Residue substitutions in a minibinder against a Bacillaceae DUF3231 family protein

The surface that the binder covered on its target, a DUF3231 family protein from Bacillaceae, was formed by neighbouring helices and a long loop. It mixed aromatic and aliphatic side chains with polar and charged ones. The binder, 63 residues long, lay against it with two helices and a tail.

Target sequence: MENKHNHVMLTSSKLSYLWTTYLSDSMSICIFKHFLQHIEDEEIKAIVTFAMQSSEKHINFIREIYSKEDIQIPQGFTEADINLKAKRLFSDVFYLQYIKNMSKGGLVTYGRVIQNIYRQDILTFFNTCLMQTIELNTKVTNLLLEKGIALRPPTIPYPKK

Starting binder sequence: SKSEEKEAAIRRVIKKFSRFMEALADADADPDDDADTEFLRFNLAILIALLLRDEDDEDIEFS

Structure prediction before any mutation:
């Protein structure tokens, strides 16, 4: 009775990409909420805020896709999964390096994923993810260079005053 | 206590992560997903480290 072409359009590989992205972004949002409570550098705070807002947009798009297909969305990570009262654990340099690593991984993953997508709404979503990741990578790279972190000897880095 | 609450929260996070990873395996294990899996595990380690981290709850009287 049901038209099976709808199920085929969301089978294993496409659903796997959406689930992986949803999981990754929901975890990163939790981590960014901790970072934002402790960041002292306003320039780093701006980049982390941009990254968190991008992840939030990804999650909203994925929820819309699942709702459109009437498919149960996987449970992601929420504020119940993070201790927002935790004392500061990471340096401002770590925040930048976390985002640099996130953007490097995203560039590889999204570039690979879009090669295998023929459904326009899903392709448009992952194209958007790729473009946001390119922008994030550029922002964090420029800030690392401006702060001399990538060019300094491997000694004790100091937070800016 | 707080130690029991931390341990319960950690168990919930690990269980949620494990269920998500099982769903990915059922949807077809793609050998190209190894880099994604590494970052996911790194995020899990950060979340667990934050759950273990001391709070400024009762230990911090803010004046």
């Amino acid at each position: 009775m049901e038209n099976k072409h709808n199920h085929v359009m969301l089978t294993s590989s496409k659903l796997s990409y959406l689930w992986t992205t949803y999981l990754s972004d929901s975890m990163s949002i939790c981590i960014f909420k901790h970072f934002l409570q402790h960041i002292e550098d306003e320039e780093i705070k701006a980049i982390v805020t941009f990254a968190m807002q991008s992840s939030e947009k990804h999650i909203n798009f994925i929820r819309e896709i699942y709702s459109k297909e009437d498919i149960q969305i996987p449970q992601g990570f929420t504020e119940a999964d993070i201790n927002l009262k935790a004392k500061r654990l990471f340096s401002d340099v770590f925040y930048l390096q976390y985002i640099k690593n996130m953007s490097k991984g995203g560039l590889v993953t999204y570039g690979r994923v879009i090669q295998n997508i023929y459904r326009q709404d899903i392709l448009t979503f992952f194209n958007t993810c790729l473009m946001q990741t390119i922008e994030l990578n550029t922002k964090v790279t420029n800030l690392l260079l401006e702060k001399g972190i990538a060019l300094r000897p491997p000694t004790i880095p100091y937070p800016k005053k | 206590s707080k130690s029991e609450e931390k341990e319960a929260a950690i168990r919930r996070v690990i269980k949620k992560f494990s269920r998500f990873m099982e769903a990915l395996a059922d949807a077809d294990a793609d050998p190209d997903d190894d880099a994604d899996t590494e970052f996911l595990r790194f995020n899990l380690a950060i979340l667990i480290a934050l759950l273990l981290r001391d709070e400024d709850d009762e230990d911090i009287e803010f004046s």

All structures and effects on binding were computed, not measured, and rested on a model's assessment of the interface. Each round introduced substitutions into the reference, the best design so far, initially the starting binder. Substituted residues always belonged to the binder, and the residues they contacted to the target.

In round 1, when phenylalanine 39 to tyrosine and glutamate 61 to isoleucine were introduced, predicted binding was weakened. Phe39 had packed against target Tyr98 and Met102; the tyrosine left Tyr98 and hydrogen-bonded to the backbone of Asn101, Met102 and Gly105. Ile61 reached target Arg88 and Ser91, and the tail gained some contacts while losing others. The new hydrogen bonds may not have repaid the lost aromatic packing, and the pair was discarded.

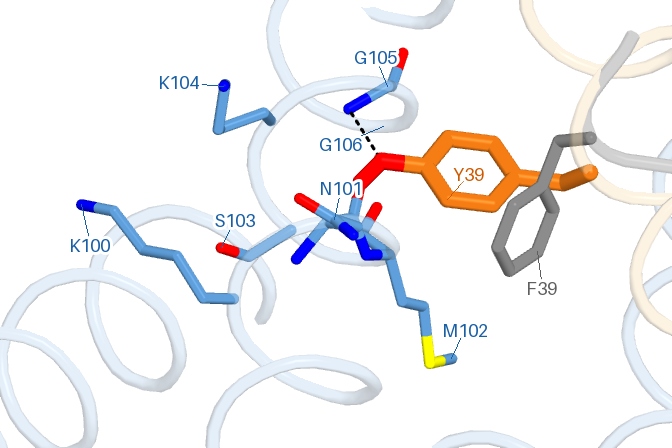
Phenylalanine 39 to tyrosine near target Asn101, Met102 and Gly105, with the old side chain gray, the new one orange and target residues blue. Here and below, any dashes link polar atoms that lie close in one sampled model; some don't hold up in repeat predictions, and the text doesn't count them.

In round 2, isoleucine 46 to methionine with leucine 47 to arginine greatly weakened predicted binding, leaving no reliable pose. Ile46 had rested against target Ile31, Phe90, Phe94 and Tyr98, and Leu47 against Ile31, Phe77 and Ile82. Burying a charge in such hydrophobic surroundings was probably costly, although the methionine may also have contributed.

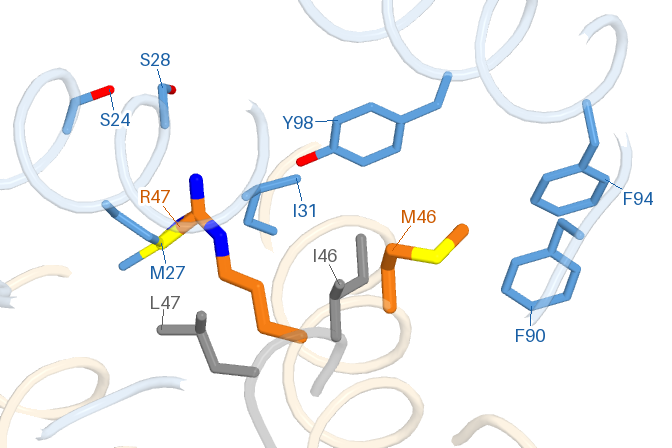
Isoleucine 46 to methionine and leucine 47 to arginine, with target Ile31, Phe90, Phe94 and Tyr98.

When alanine 29 to proline and leucine 50 to isoleucine were put into the binder in round 3, predicted affinity rose. Loop position 29 made no persistent contact in either form. Ile50 kept the leucine's packing against target His34, Ile82 and Phe90 but lost Leu89. The contacts did not explain the gain; proline may have stiffened the loop, or the branched isoleucine may have fitted better. This variant became the reference.

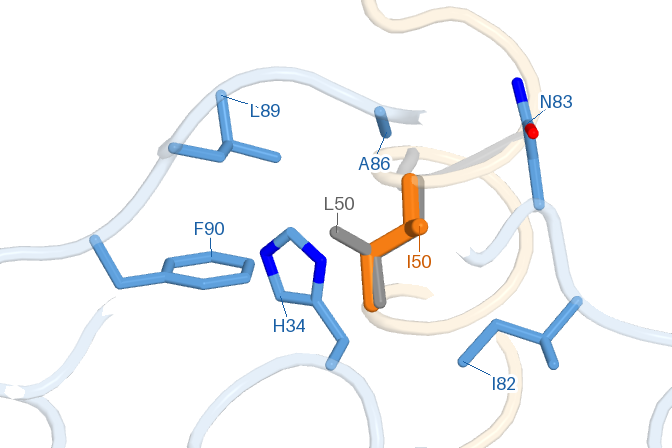
Leucine 50 to isoleucine among target His34, Ile82, Leu89 and Phe90.

After leucine 24 to phenylalanine and phenylalanine 42 to leucine in round 4, the binder was predicted to hold the target about as tightly as the reference did. Phe24 packed against target Trp19 and Thr20, as the leucine had, while Leu42 kept Tyr98 but lost Phe94. Neither position seemed to demand a particular hydrophobic shape. Like every later tie, this left the reference in place.

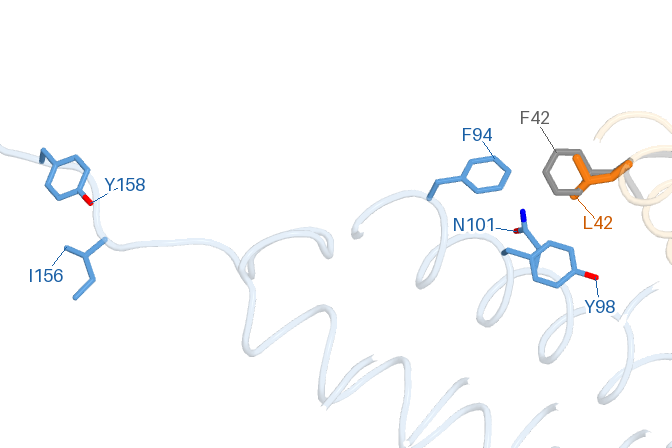
Phenylalanine 42 to leucine beside target Phe94, Tyr98 and Asn101.

As for round 5, leucine 24 to glutamate with aspartate 26 to asparagine left modelled binding where it was. Glu24 exchanged packing on target Trp19 and Thr20 for a hydrogen bond to Ser16, and position 26 stayed clear of the target. Tolerance of a charge suggested that position 24 lay at a partly exposed edge.

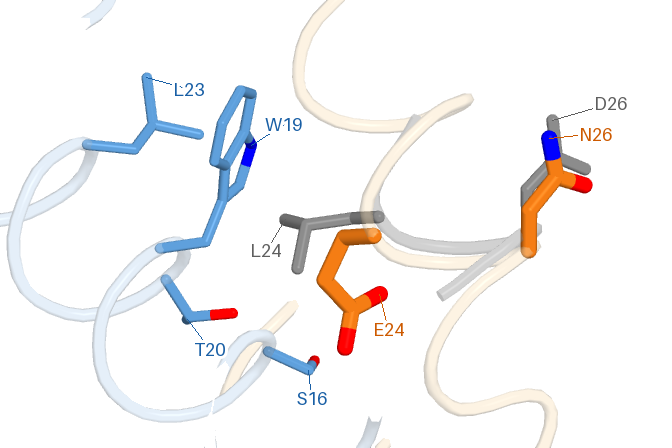
Leucine 24 to glutamate and aspartate 26 to asparagine, with target Ser16, Trp19 and Thr20.

Round 6 compared phenylalanine 20 to leucine plus aspartate 36 to phenylalanine with the reference, and the variant was predicted to bind more tightly. Phe20 had touched target Trp19, Leu23, Pro74, Gly76 and Phe77, whereas the smaller leucine touched Thr20 and Leu23. Asp36 had formed a hydrogen bond to target Thr109 and a salt bridge with Arg112; Phe36 instead packed against Thr20, Gly105 and Thr109. Binder Ala27 also gained packing and a backbone hydrogen bond with target Tyr17, and binder Asp34 reached target Val108.

A ring could plausibly fill the space above a glycine better than a carboxylate, and the leucine may have let the first helix settle closer. Neither substitution was tested alone, and both were carried into the new reference.

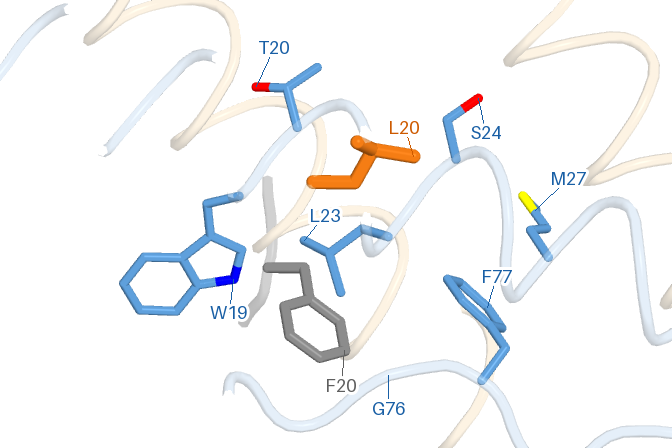
Phenylalanine 20 to leucine near target Trp19, Thr20, Leu23 and Phe77.

When arginine 19 to valine and aspartate 57 to serine were introduced in round 7, predicted binding was essentially unchanged. Arg19 had only grazed target Leu23 and Gln75, and the valine likewise brushed Trp19 and Leu23. Ser57 lost the backbone hydrogen bond that Asp57 had made to target Lys87. Both positions appeared peripheral.

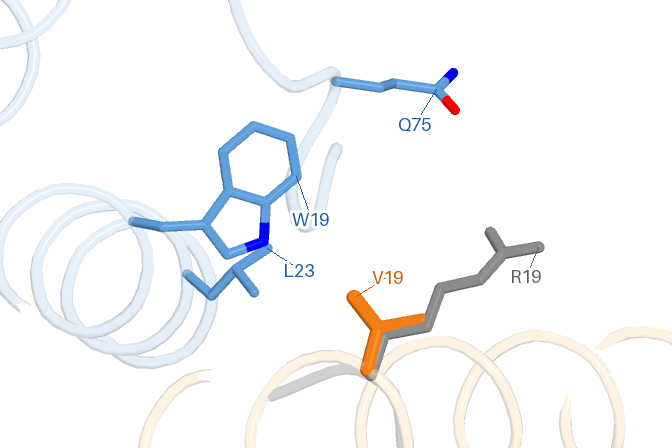
Arginine 19 to valine beside target Trp19, Leu23 and Gln75.

In round 8, alanine 23 to asparagine with glutamate 55 to glutamine had no appreciable effect on computed binding. Asn23 still packed against target Trp19 but lost the alanine's backbone hydrogen bond to Thr20. Gln55 lay against target Lys85 as the glutamate had, so the negative charge seemed dispensable.

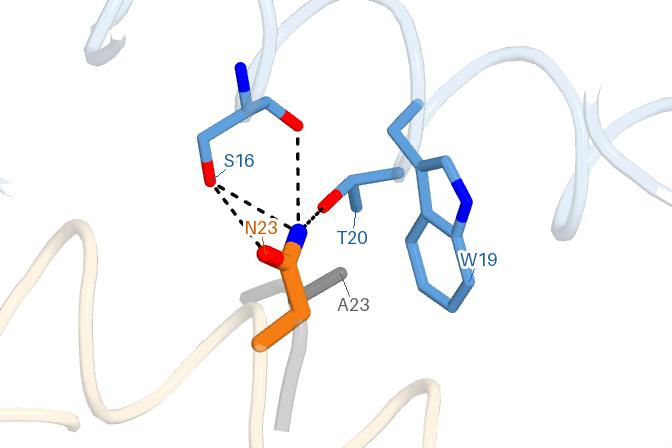
Alanine 23 to asparagine near target Ser16, Trp19 and Thr20.

With asparagine 43 to alanine and isoleucine 50 to leucine in round 9, predicted affinity fell. Asn43 had hydrogen-bonded to target Ser28 and Tyr98; alanine could do neither and also lost its packing on Ile31. Leu50 regained target Leu89, while binder Phe17 and Leu44 lost target Met27. Removing the polar group may have left its partners unsatisfied, but the return to leucine also undid part of round 3, so either could have been responsible. Neither was retained.

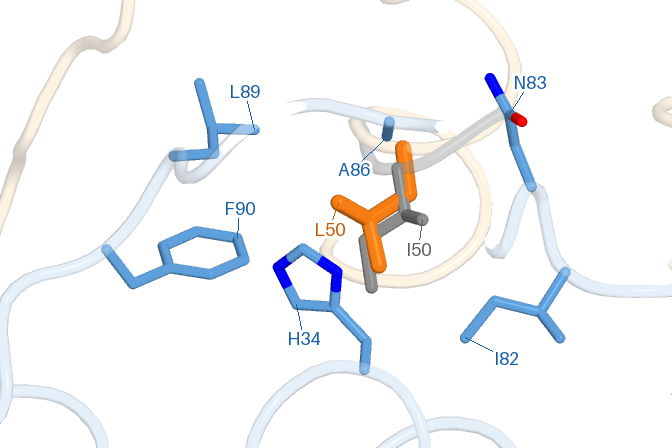
Isoleucine 50 to leucine among target His34, Ile82, Asn83, Leu89 and Phe90.

After arginine 12 to asparagine and phenylalanine 17 to tryptophan in round 10, the modelled hold on the target was about that of the reference. Asn12 replaced a salt bridge to target Asp81 with a hydrogen bond and lost the bond to the Ala80 backbone. Trp17 packed against target Met27 as phenylalanine had, so the larger ring found no new partner.

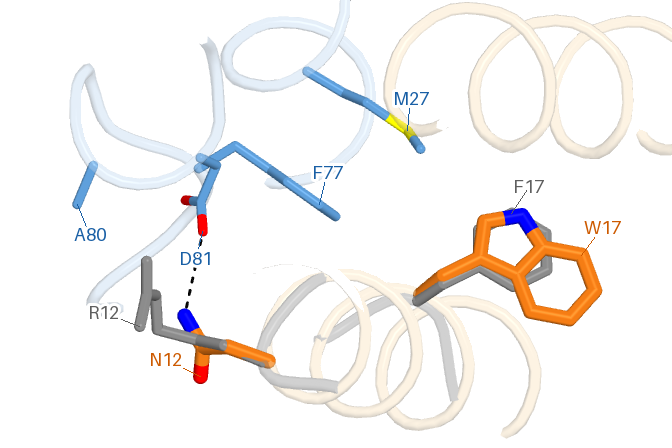
Arginine 12 to asparagine and phenylalanine 17 to tryptophan, with target Met27, Ala80 and Asp81.

For phenylalanine 17 to proline with alanine 23 to tyrosine, in round 11, predicted binding became far worse, and the binder could not be placed with confidence. Phe17 had lain against target Met27, and Ala23 close to Trp19 and Thr20. Proline, lacking a backbone amide hydrogen, probably disrupted the first helix, and tyrosine may have been too bulky where asparagine had fitted.

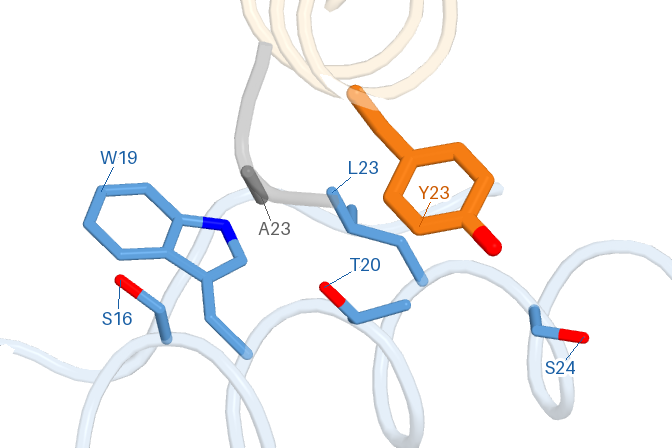
Alanine 23 to tyrosine, overlaid on the reference pose, near target Trp19, Thr20 and Leu23.

Round 12 set isoleucine 60 to lysine plus phenylalanine 62 to tryptophan against the reference, and the two designs were predicted to bind alike. Ile60 had packed on target Leu89, and Phe62 along Arg88 to Ser91. Neither replacement kept a lasting contact, which suggested that the end of the tail contributed little.

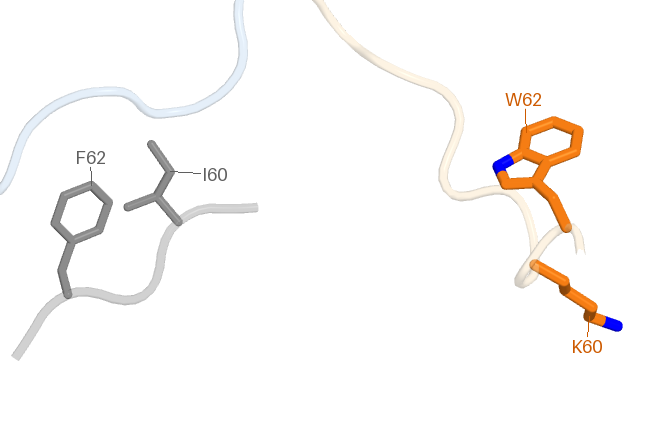
Isoleucine 60 to lysine and phenylalanine 62 to tryptophan, with the old binder overlaid on the new pose and no target residue near enough to draw.

When alanine 27 to valine and asparagine 43 to serine were introduced in round 13, predicted binding barely moved. Val27 kept the packing on target Ser16 and Tyr17 without the backbone hydrogen bond. Ser43 lost target Ser28 and Ile31 but, unlike the alanine of round 9, still hydrogen-bonded to Tyr98, possibly the more important polar partner.

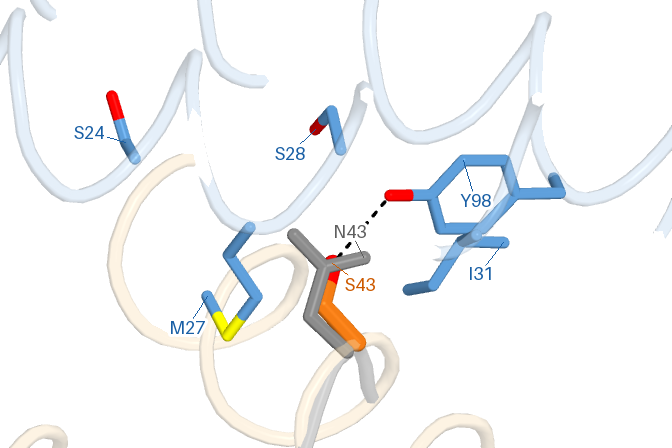
Asparagine 43 to serine near target Met27, Ser28, Ile31 and Tyr98.

In round 14, arginine 12 to phenylalanine with isoleucine 46 to alanine sharply weakened predicted binding and gave no dependable pose. Arg12 had paired with target Asp81, while Ile46 had filled the space between Ile31, Phe90, Phe94 and Tyr98. Because asparagine had been tolerated at position 12, a cavity left by Ala46 seemed the likelier cause, although Phe12 also removed a polar partner from Asp81.

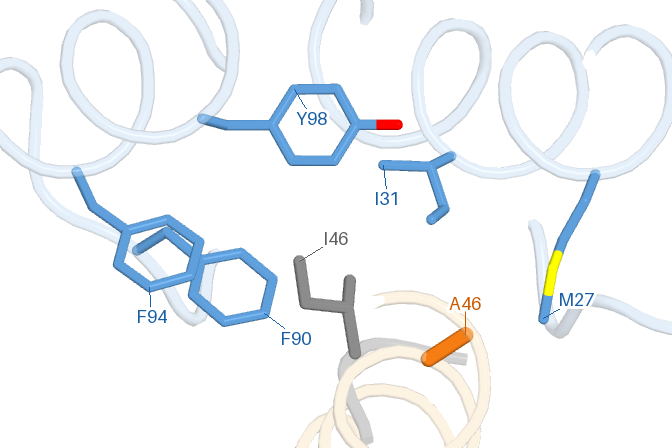
Isoleucine 46 to alanine, overlaid on the reference pose, among target Ile31, Phe90, Phe94 and Tyr98.

When asparagine 43 to serine and phenylalanine 62 to isoleucine were put into the binder in round 15, computed affinity held. Ser43 again kept the hydrogen bond to target Tyr98 while losing that to Ser28. Ile62 covered less of the target loop than phenylalanine had, but packed on Leu89 and Phe90 and formed a backbone hydrogen bond with Leu89.

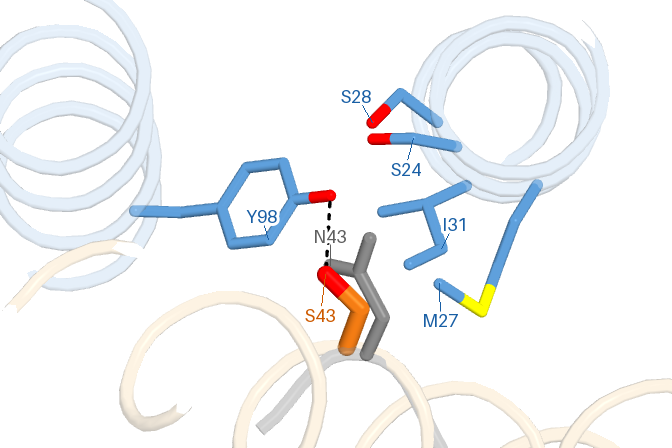
Asparagine 43 to serine with target Ser24, Met27, Ser28 and Tyr98.

After arginine 19 to valine and arginine 53 to asparagine in round 16, the binder was expected to hold on about as tightly as the reference. Val19 again only skimmed target Leu23. Asn53 retained contact with target Asn83 and Leu89 but lost the arginine's packing on Ala86 and Lys87 and its hydrogen bonds to the Lys87 and Arg88 backbone. Such bonds, probably exposed to water, may have been worth little.

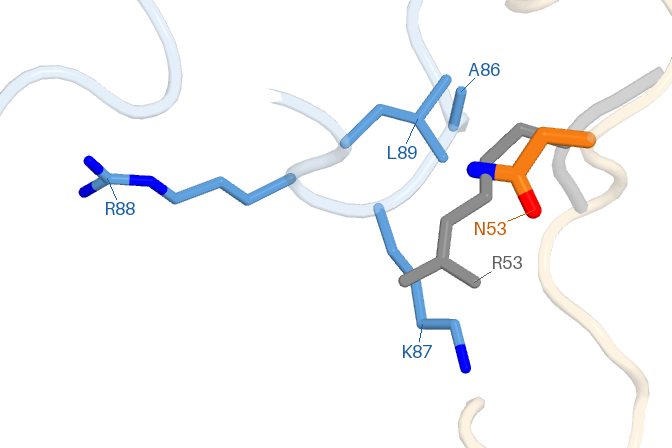
Arginine 53 to asparagine beside target Ala86, Lys87, Arg88 and Leu89.

Turning to round 17, with alanine 27 to valine and alanine 49 to leucine, modelled binding stayed level. Val27 again packed on target Ser16 and Tyr17, and Leu49, like the alanine, scarcely reached Leu89. The added hydrophobic bulk apparently found nothing more to cover.

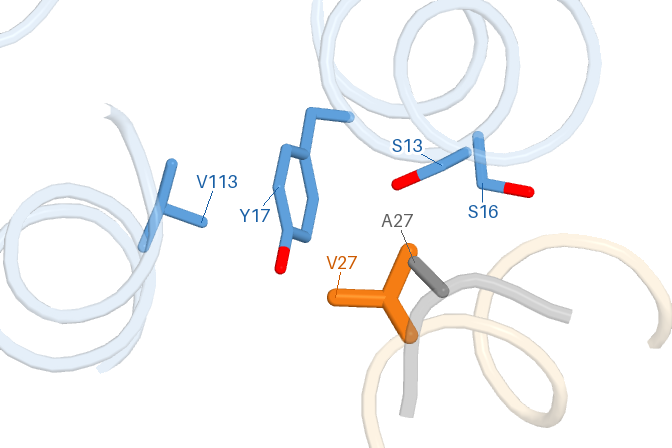
Alanine 27 to valine near target Ser13, Ser16 and Tyr17.

Round 18 compared valine 13 to leucine plus phenylalanine 42 to leucine with the reference, and predicted binding was about the same. Leu13 added target Phe77 to the existing contact with Asp81, while binder Leu47 lost Phe77. Leu42 gave up target Phe94 but kept Tyr98 and Asn101, again suggesting that its ring was optional.

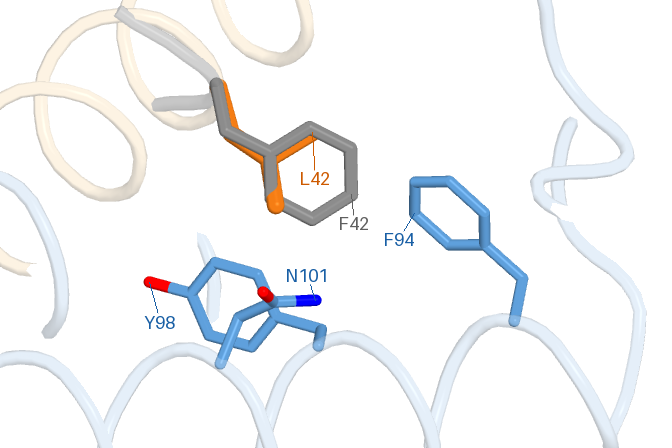
Phenylalanine 42 to leucine with target Phe94, Tyr98 and Asn101.

The best design overall was that of round 6, carrying Leu20, Pro29, Phe36 and Ile50. It was predicted to bind better than the starting binder, with a confidently modelled interface.

Final binder sequence: SKSEEKEAAIRRVIKKFSRLMEALADADPDPDDDAFTEFLRFNLAILIAILLRDEDDEDIEFS

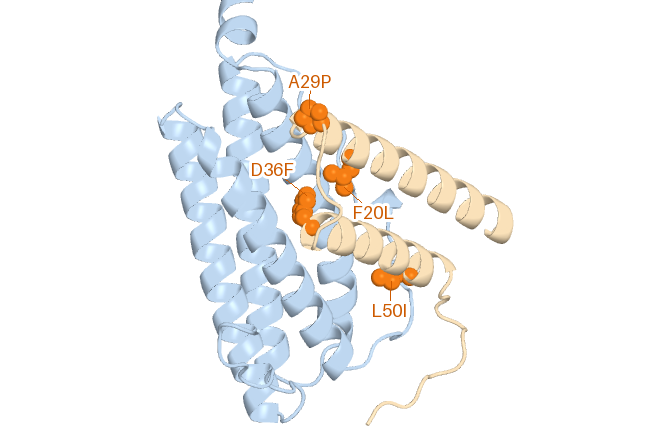
The final complex, with the target pale blue, the binder pale orange and side chains differing from the start as orange spheres.

Taken together, the predictions favored a hydrophobic core on the binder's second helix, with Ile46, Leu47 and Ile50 against target Ile31, His34, Phe77, Ile82, Phe90 and Phe94. Around target Tyr98 they favored phenylalanine at binder position 39, phenylalanine or leucine at 42, and a small hydrogen-bonding side chain, asparagine or serine, at 43. They also favored Phe36 over target Gly105 and Thr109 together with Leu20 against target Leu23, and Pro29 together with Ile50. Binder positions 19, 24 and 49 and the tail accepted changes without predicted benefit.

The predictions argued against shrinking binder position 46, placing a charge at 47, removing the polar group at 43, and putting proline at 17 or a large ring at 23. Because substitutions were always tested in pairs, each of these preferences remained an inference.